The binder covered a largely hydrophobic surface of a DUF4157 domain-containing protein from Vibrionaceae, where helices and loops present aromatic and aliphatic side chains alongside a few histidines and acidic residues.

Target sequence: MINEVSQWIEFTVAQYMPHARKCSELASHLKGYYPEEFLENSYFLVTNDIPKPQIISSDPFLNAFIEMDVDGITYKNLYFVKPHVANNLALHVHELVHVAQWSMLGAQGFITRYISEVGSLGYDKAPLELMAYEIDNKFQSGTEVFDILGIVKQRI

Starting minibinder, 66 residues: MKLLKIKLTDKDGEILYFRFYKNGDEDYIRKPDPLAFIIVAVLVKILGFTAEATEIDEDDDDDDDR

The predicted pose of the binder on its target:
């Protein structure tokens, strides 16, 4: 189960990486928040066609879930964003928290924890997701630069 | 409050749940993380799980044997 999810993600990342941009393009905007080396090893792709596995179902609730419009997706060190939000720096901060979580936990660790949190607590109460929202909210407050990787390491 | 519950059943009858809370008929409290899509789709398409989605009131969420 976990390996098959990870393999799909790795295949997708490899397929799209040649078209991706380096997050170091954001370095002047994210100075002090994320180390430059971290940004140089993180990638994003602006697209209306965010890659997802296709499934077909007669279940109307499952179809609504599958077809849900999402603004961004993080697969390991590559995230996808829709064009209408690609200039929203806080969205990039949010997705980069997920890049850090993937890196620190490893693929098996991240996927296992995600399944456990969303299964038992529900998505809206999942600590992995709440961490990204809390950090991007603090970033938007704009008071002081803070070490995001340090926070992720402490809370993860 | 409404709850979208996705039940995933493997070939041996073992069950996983994913839970997403909604505020009203159309709006999730938070939009689901795309990783939820990936996991559901990989389990169904590659691993042969069956998936059933149900929208219920939070008070009716008594399914717990997961």
């Amino acid at each position: 189960m976990i390996n098959e999810v990870s393999q799909w993600i790795e295949f997708t990342v490899a397929q799209y990486m040649p078209h991706a941009r380096k997050c170091s393009e954001l370095a002047s905007h994210l100075k002090g928040y994320y180390p430059e080396e971290f940004l140089e090893n993180s990638y994003f792709l602006v697209t209306n066609d965010i890659p997802k596995p296709q499934i077909i179902s007669s279940d109307p609730f499952l179809n609504a879930f599958i077809e849900m419009d999402v603004d961004g997706i993080t697969y390991k060190n590559l995230y996808f964003v829709k064009p209408h939000v690609a200039n929203n720096l806080a969205l990039h901060v949010h997705e980069l928290v997920h890049v850090a979580q993937w890196s620190m936990l490893g693929a098996q660790g991240f996927i296992t924890r995600y399944i456990s949190e969303v299964g038992s607590l529900g998505y809206d109460k999942a600590p992995l997701e709440l961490m990204a929202y809390e950090i991007d909210n603090k970033f938007q407050s704009g008071t002081e630069v803070f070490d995001i990787l340090g926070i992720v390491k402490q809370r993860i | 409050m409404k709850l979208l519950k996705i039940k995933l059943t493997d070939k041996d009858g073992e069950i996983l749940y994913f839970r997403f809370y909604k505020n009203g008929d159309e709006d999730y409290i938070r939009k689901p993380d795309p990783l939820a899509f990936i996991i559901v789709a990989v389990l169904v398409k590659i691993l042969g799980f069956t998936a059933e989605a149900t929208e219920i009131d939070e008070d009716d969420d008594d399914d717990d044997d997961r």

In the starting model, the binder's helix lay against target residues including Trp8, Pro53 and Tyr114. Its second strand formed backbone hydrogen bonds with the target's Val118 and Tyr123, and several of its side chains gathered around the target's Phe65. Computation, not experiment, decided whether each replacement strengthened binding, weakened it or left it alone, and the structures were computed too. Each round began from the best design so far, the baseline.

Round 1 paired L16F with L35I and gave a predicted loss. In the binder's second strand, Phe16 rested against the target's Met1, which leucine had only grazed. In the helix, Ile35 kept the target's Tyr114 but traded Phe110 for Ile73 and Tyr75. Branching near the backbone may suit this helical site less well, though neither replacement was tested alone.

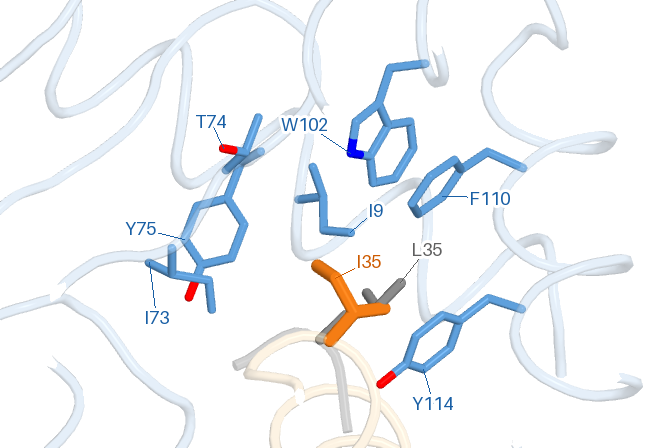
L35I near the target's Ile73, Tyr75, Phe110 and Tyr114, with the old side chain gray, the new one orange and target residues blue. Each close-up shows one of several predicted models, with close polar atoms joined by dashes; the discussion ignores those that don't recur across predictions.

F37L and I46E, in round 2, were together predicted to be helpful. Leu37 in the binder's helix touched the same target residues as phenylalanine had: Lys52, Phe65 and Ile66. Binder position 46 had no steady partner before or after. Glutamate may be more comfortable than isoleucine at an exposed site, but the contacts did not explain the gain. Both replacements entered the baseline.

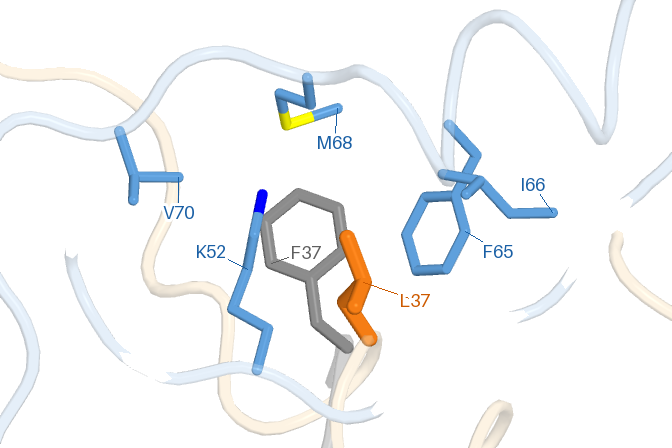
F37L beside the target's Lys52, Phe65 and Ile66.

Round 3 tried F18L alone, for a predicted gain. The smaller side chain on the second strand held on to the target's Val118 and let go of Ile115. Meanwhile, the binder's Tyr28 reached target Met68, and its Arg30 settled against target Tyr123 and Asp124. Removing bulk perhaps let that loop seat better. Leu18 was carried forward.

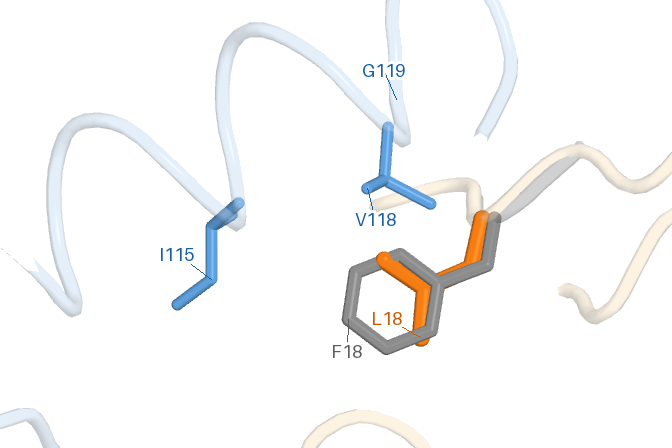
F18L with the target's Ile115, Val118 and Gly119.

In round 4, P34S was predicted to be harmless, with no clear benefit. Proline at the start of the binder's helix had leaned on the target's Val70 and Ile73, whereas serine only brushed Ile73 and Tyr75. The ring's packing apparently mattered little in this design. The baseline kept proline.

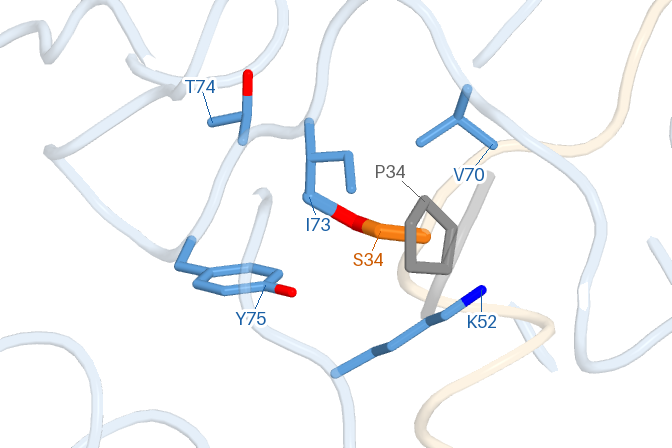
P34S among the target's Val70, Ile73 and Tyr75.

Round 5 combined P32S with R66N, and a predicted loss followed. In the binder's loop, Ser32 gave up proline's contacts with target Phe65 and Met68 and made a backbone hydrogen bond to Tyr123, while the binder's Ile29 moved onto all three. At the binder's tail, Asn66 lacked arginine's faint contact with target Ser120. Either replacement could have been responsible, and the pair was dropped.

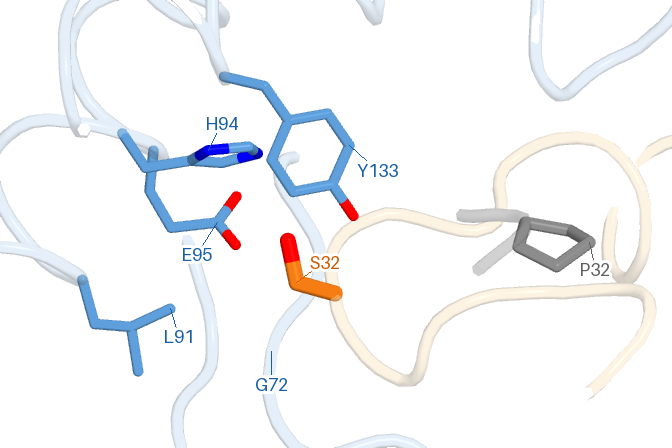
P32S, with the old binder laid onto the new pose, near the target's Gly72, Leu91, His94 and Glu95.

K31L, in round 6, was predicted to be harmful. The loop lysine had only skimmed the target's Asp69 and Tyr123, and leucine found a hydrophobic partner in target Val70. However, the binder's Tyr21, Tyr28 and Arg30 lost their packing against target Asp124, Met68 and Tyr123, respectively, which may have outweighed the new contact.

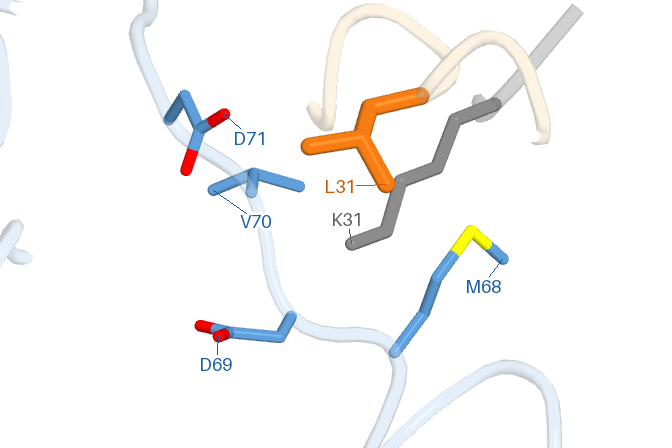
K31L alongside the target's Asp69, Val70 and Asp71.

Round 7 introduced A41L and L47K into the helix, at a large predicted loss. Ala41 had sat against the target's Pro53 and Ile55, and leucine also reached Lys52 and Ile66. The binder's Lys47 formed a salt bridge with target Glu4 but abandoned Met1. Crowding at position 41 or lost hydrophobic cover at 47 could explain why the added contacts did not pay.

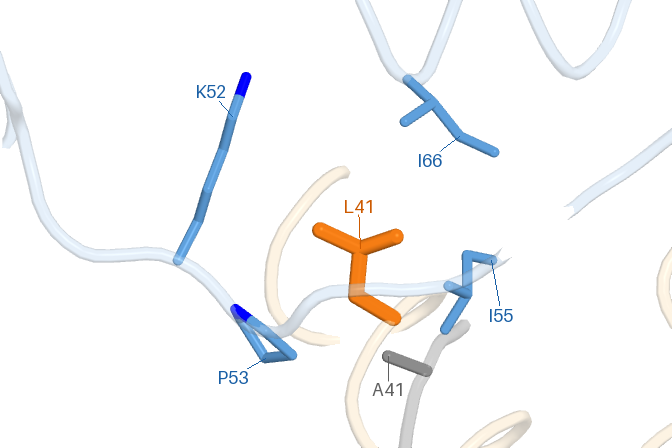
A41L facing the target's Lys52, Pro53, Ile55 and Ile66.

In round 8, R19T and F20V were predicted to be very harmful. Thr19 preserved the second strand's backbone bonds to the target's Val118 and Tyr123, but not arginine's hydrogen bond to the Gly119 backbone. The binder's Phe20 had spanned target Phe65, Val118 and Tyr123, while valine reached only Phe65. It was probably too short to fill that space, although the two effects could not be separated.

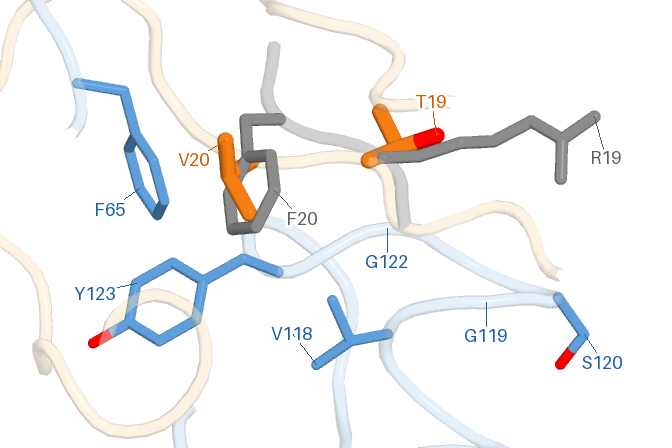
R19T and F20V with the target's Phe65, Val118, Gly119 and Tyr123.

Round 9 joined P32S with V42I and produced a predicted gain. In the helix, valine had touched the target's Glu4 and Val5, whereas the larger isoleucine met a more hydrophobic set: Val5, Trp8 and Pro53. The binder's loop also rearranged, with Ser32 lying loosely near target His94 and Glu95, and its Ile29 gaining target Phe65 and Tyr123. Since P32S had been in a losing pair earlier, Ile42 was a plausible contributor, but it was not tested alone. Both replacements joined the baseline.

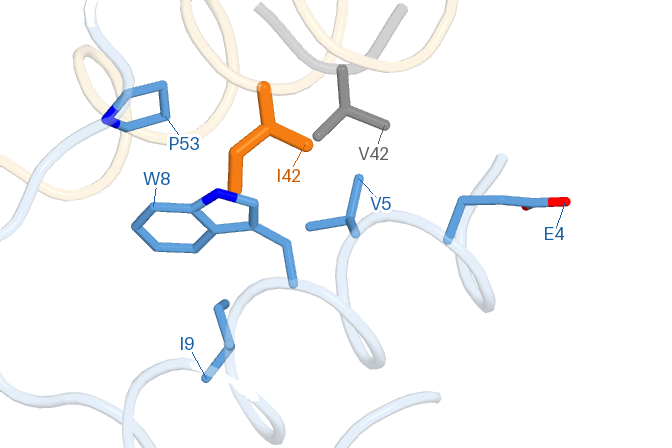
V42I near the target's Glu4, Val5, Trp8 and Pro53.

I29T, in round 10, brought a large predicted loss. Threonine in the binder's loop still touched the target's Phe65 and Met68 but no longer Tyr123. Hydrogen bonds from binder Arg30 to target Tyr123 and from binder Asp33 to target His94 also vanished. This suggested that the larger, nonpolar isoleucine helped hold the loop in place.

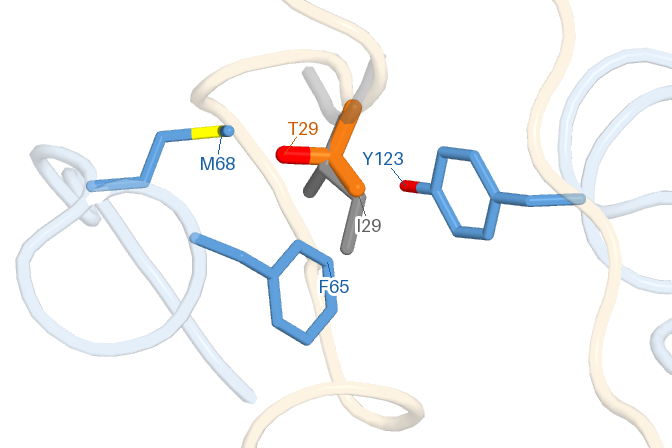
I29T amid the target's Phe65, Met68 and Tyr123.

Round 11 tested I29L with K31V, a pair predicted to be strongly harmful. Leu29 retained isoleucine's partners, and Val31 kept lysine's backbone bonds to the target's Asp71 and Gly72 while losing Val70. The binder's Arg30 and Asp33 shed the same hydrogen bonds as in round 10. The loop may depend on side-chain shape as well as hydrophobicity.

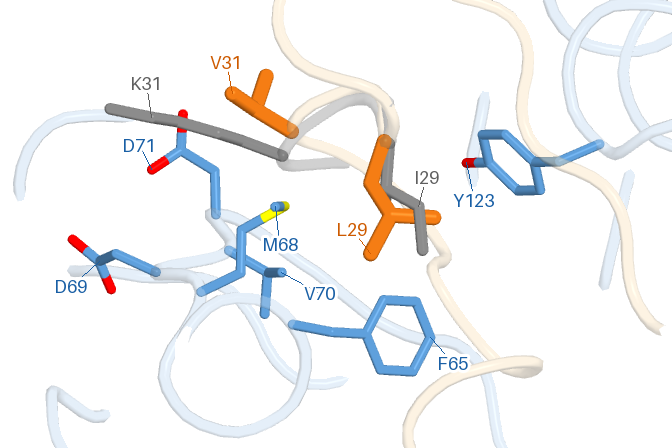
I29L and K31V by the target's Phe65, Met68, Val70, Asp71 and Tyr123.

With L4V and E46M in round 12 came a large predicted loss. Val4, on the binder's first strand, still touched the target's Phe61 and Phe65, and Met46 in the helix lay against target Trp8 as glutamate had. These unchanged partners offered no explanation, though farther away the binder's Lys31 lost its backbone bond to target Gly72.

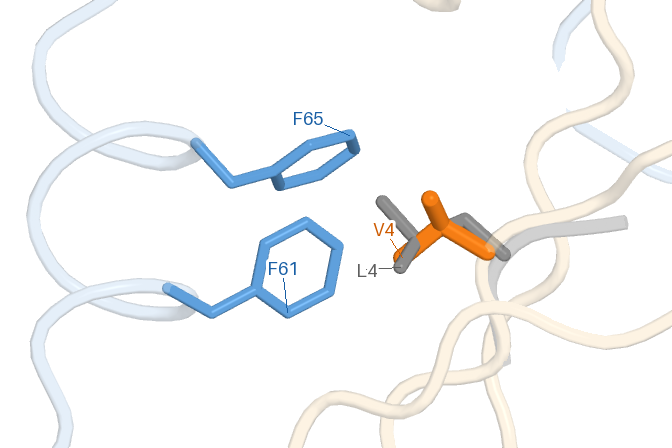
L4V next to the target's Phe61 and Phe65.

Round 13 placed L16R and F20Q in the second strand, and the predicted loss was severe. Leucine had covered the target's Met1 and Ile115, and phenylalanine its Phe65, Val118 and Tyr123. Afterward the binder could not be positioned reliably, so its new contacts were unknown. Charged or polar groups would probably be costly to bury on these hydrophobic patches.

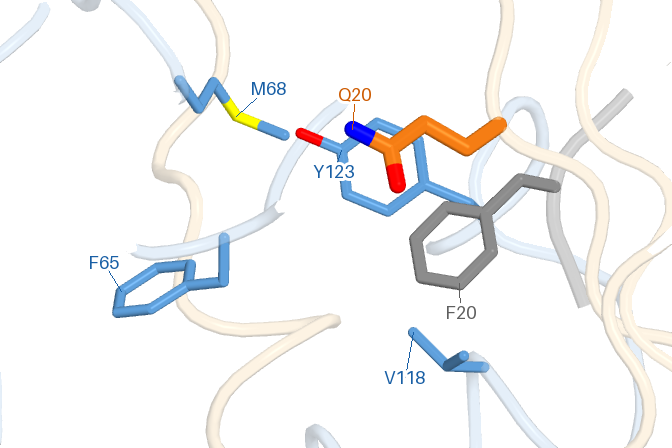
F20Q with the target's Phe65, Val118 and Tyr123.

In round 14, K45N was predicted to be very harmful. Asparagine kept the hydrogen bond from the binder's helix to the backbone of target Gln54 but lost the packing against Ile55. Lysine's long hydrocarbon stem may have mattered here, and asparagine is also a poorer helix former.

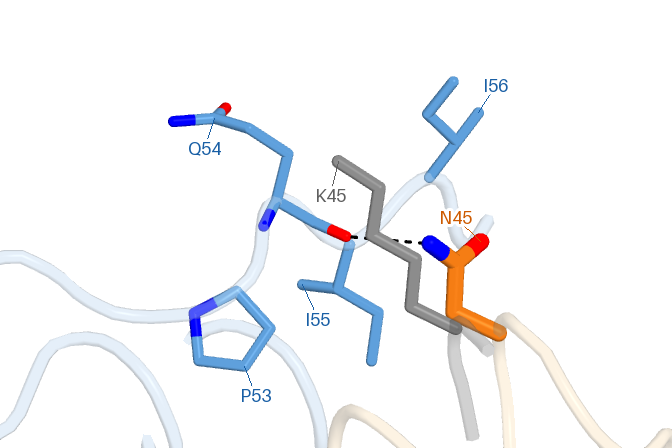
K45N beside the target's Gln54 and Ile55.

Round 15 coupled K31P with I42V, giving a large predicted loss. Proline, which has no backbone amide hydrogen, kept the loop's bond to the target's Asp71 but lost the one to Gly72, along with the Val70 contact. The binder's Val42 touched the same residues as isoleucine had. The contacts pointed toward the loop, but the smaller helix residue could also have contributed.

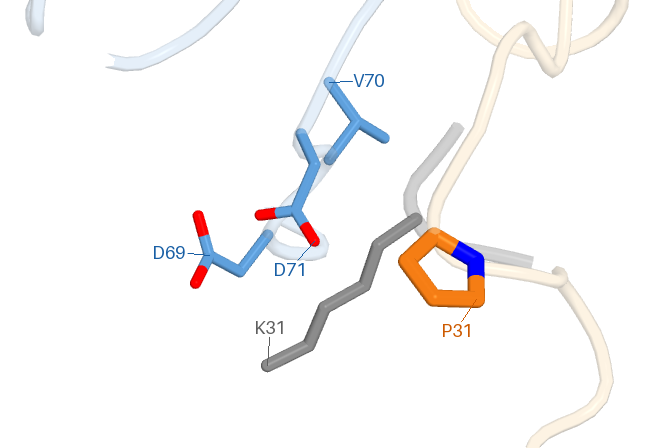
K31P along the target's Asp69, Val70 and Asp71.

A53L, in round 16, was predicted to be harmful. On the binder's third strand, leucine added the target's Phe65 to alanine's contacts with Phe61 and Leu62, but the backbone hydrogen bond to target Asp59 disappeared. The extra bulk may have nudged the strand away.

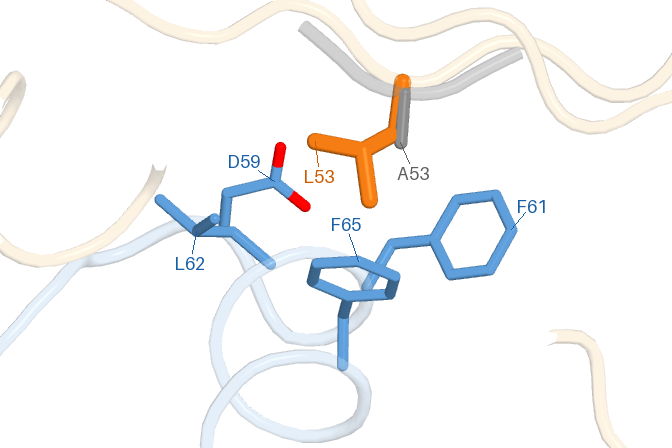
A53L near the target's Asp59, Phe61, Leu62 and Phe65.

The best design overall was the baseline set in round 9. It carried F18L, P32S, F37L, V42I and I46E, which together amounted to a large predicted gain over the start, with a confidently modelled interface.

Final sequence: MKLLKIKLTDKDGEILYLRFYKNGDEDYIRKSDPLALIIVAILVKELGFTAEATEIDEDDDDDDDR

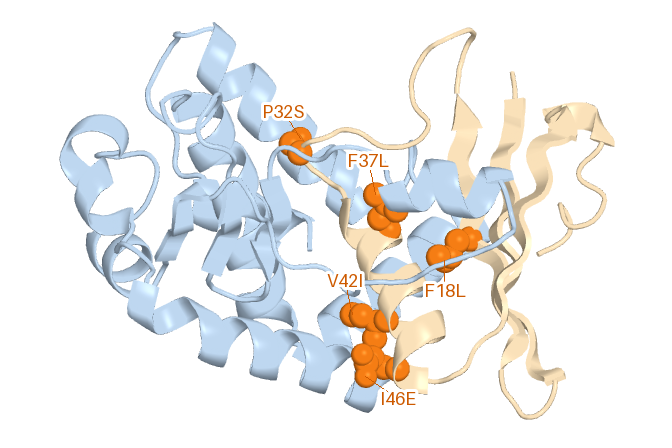
The whole final complex, with the target pale blue, the binder pale orange and side chains that differ from the start as orange spheres.

Against this target, the predictions favored a binder helix with a moderately sized hydrophobic face: Leu35 on target Phe110 and Tyr114, Leu37 on target Phe65, and Ile42 on target Val5, Trp8 and Pro53, plus a long Lys45 across target Ile55. On the binder's second strand, they favored backbone pairing at position 19, flanked by leucine at 18 and aromatic Phe20. In its loop, they favored Ile29 bridging target Phe65, Met68 and Tyr123, Lys31 pairing with the backbone of target Asp71 and Gly72, and Asp33 hydrogen bonding to target His94.

The evidence was most direct at binder positions 18, 29, 31, 45 and 53, where single replacements changed the outcome. Counting the less certain paired rounds too, the predictions favored keeping the binder's Ala41 and Ala53 small, and avoiding polar side chains at 16, 20 and 29, a shortened one at 45, and leucine, valine or proline at 31.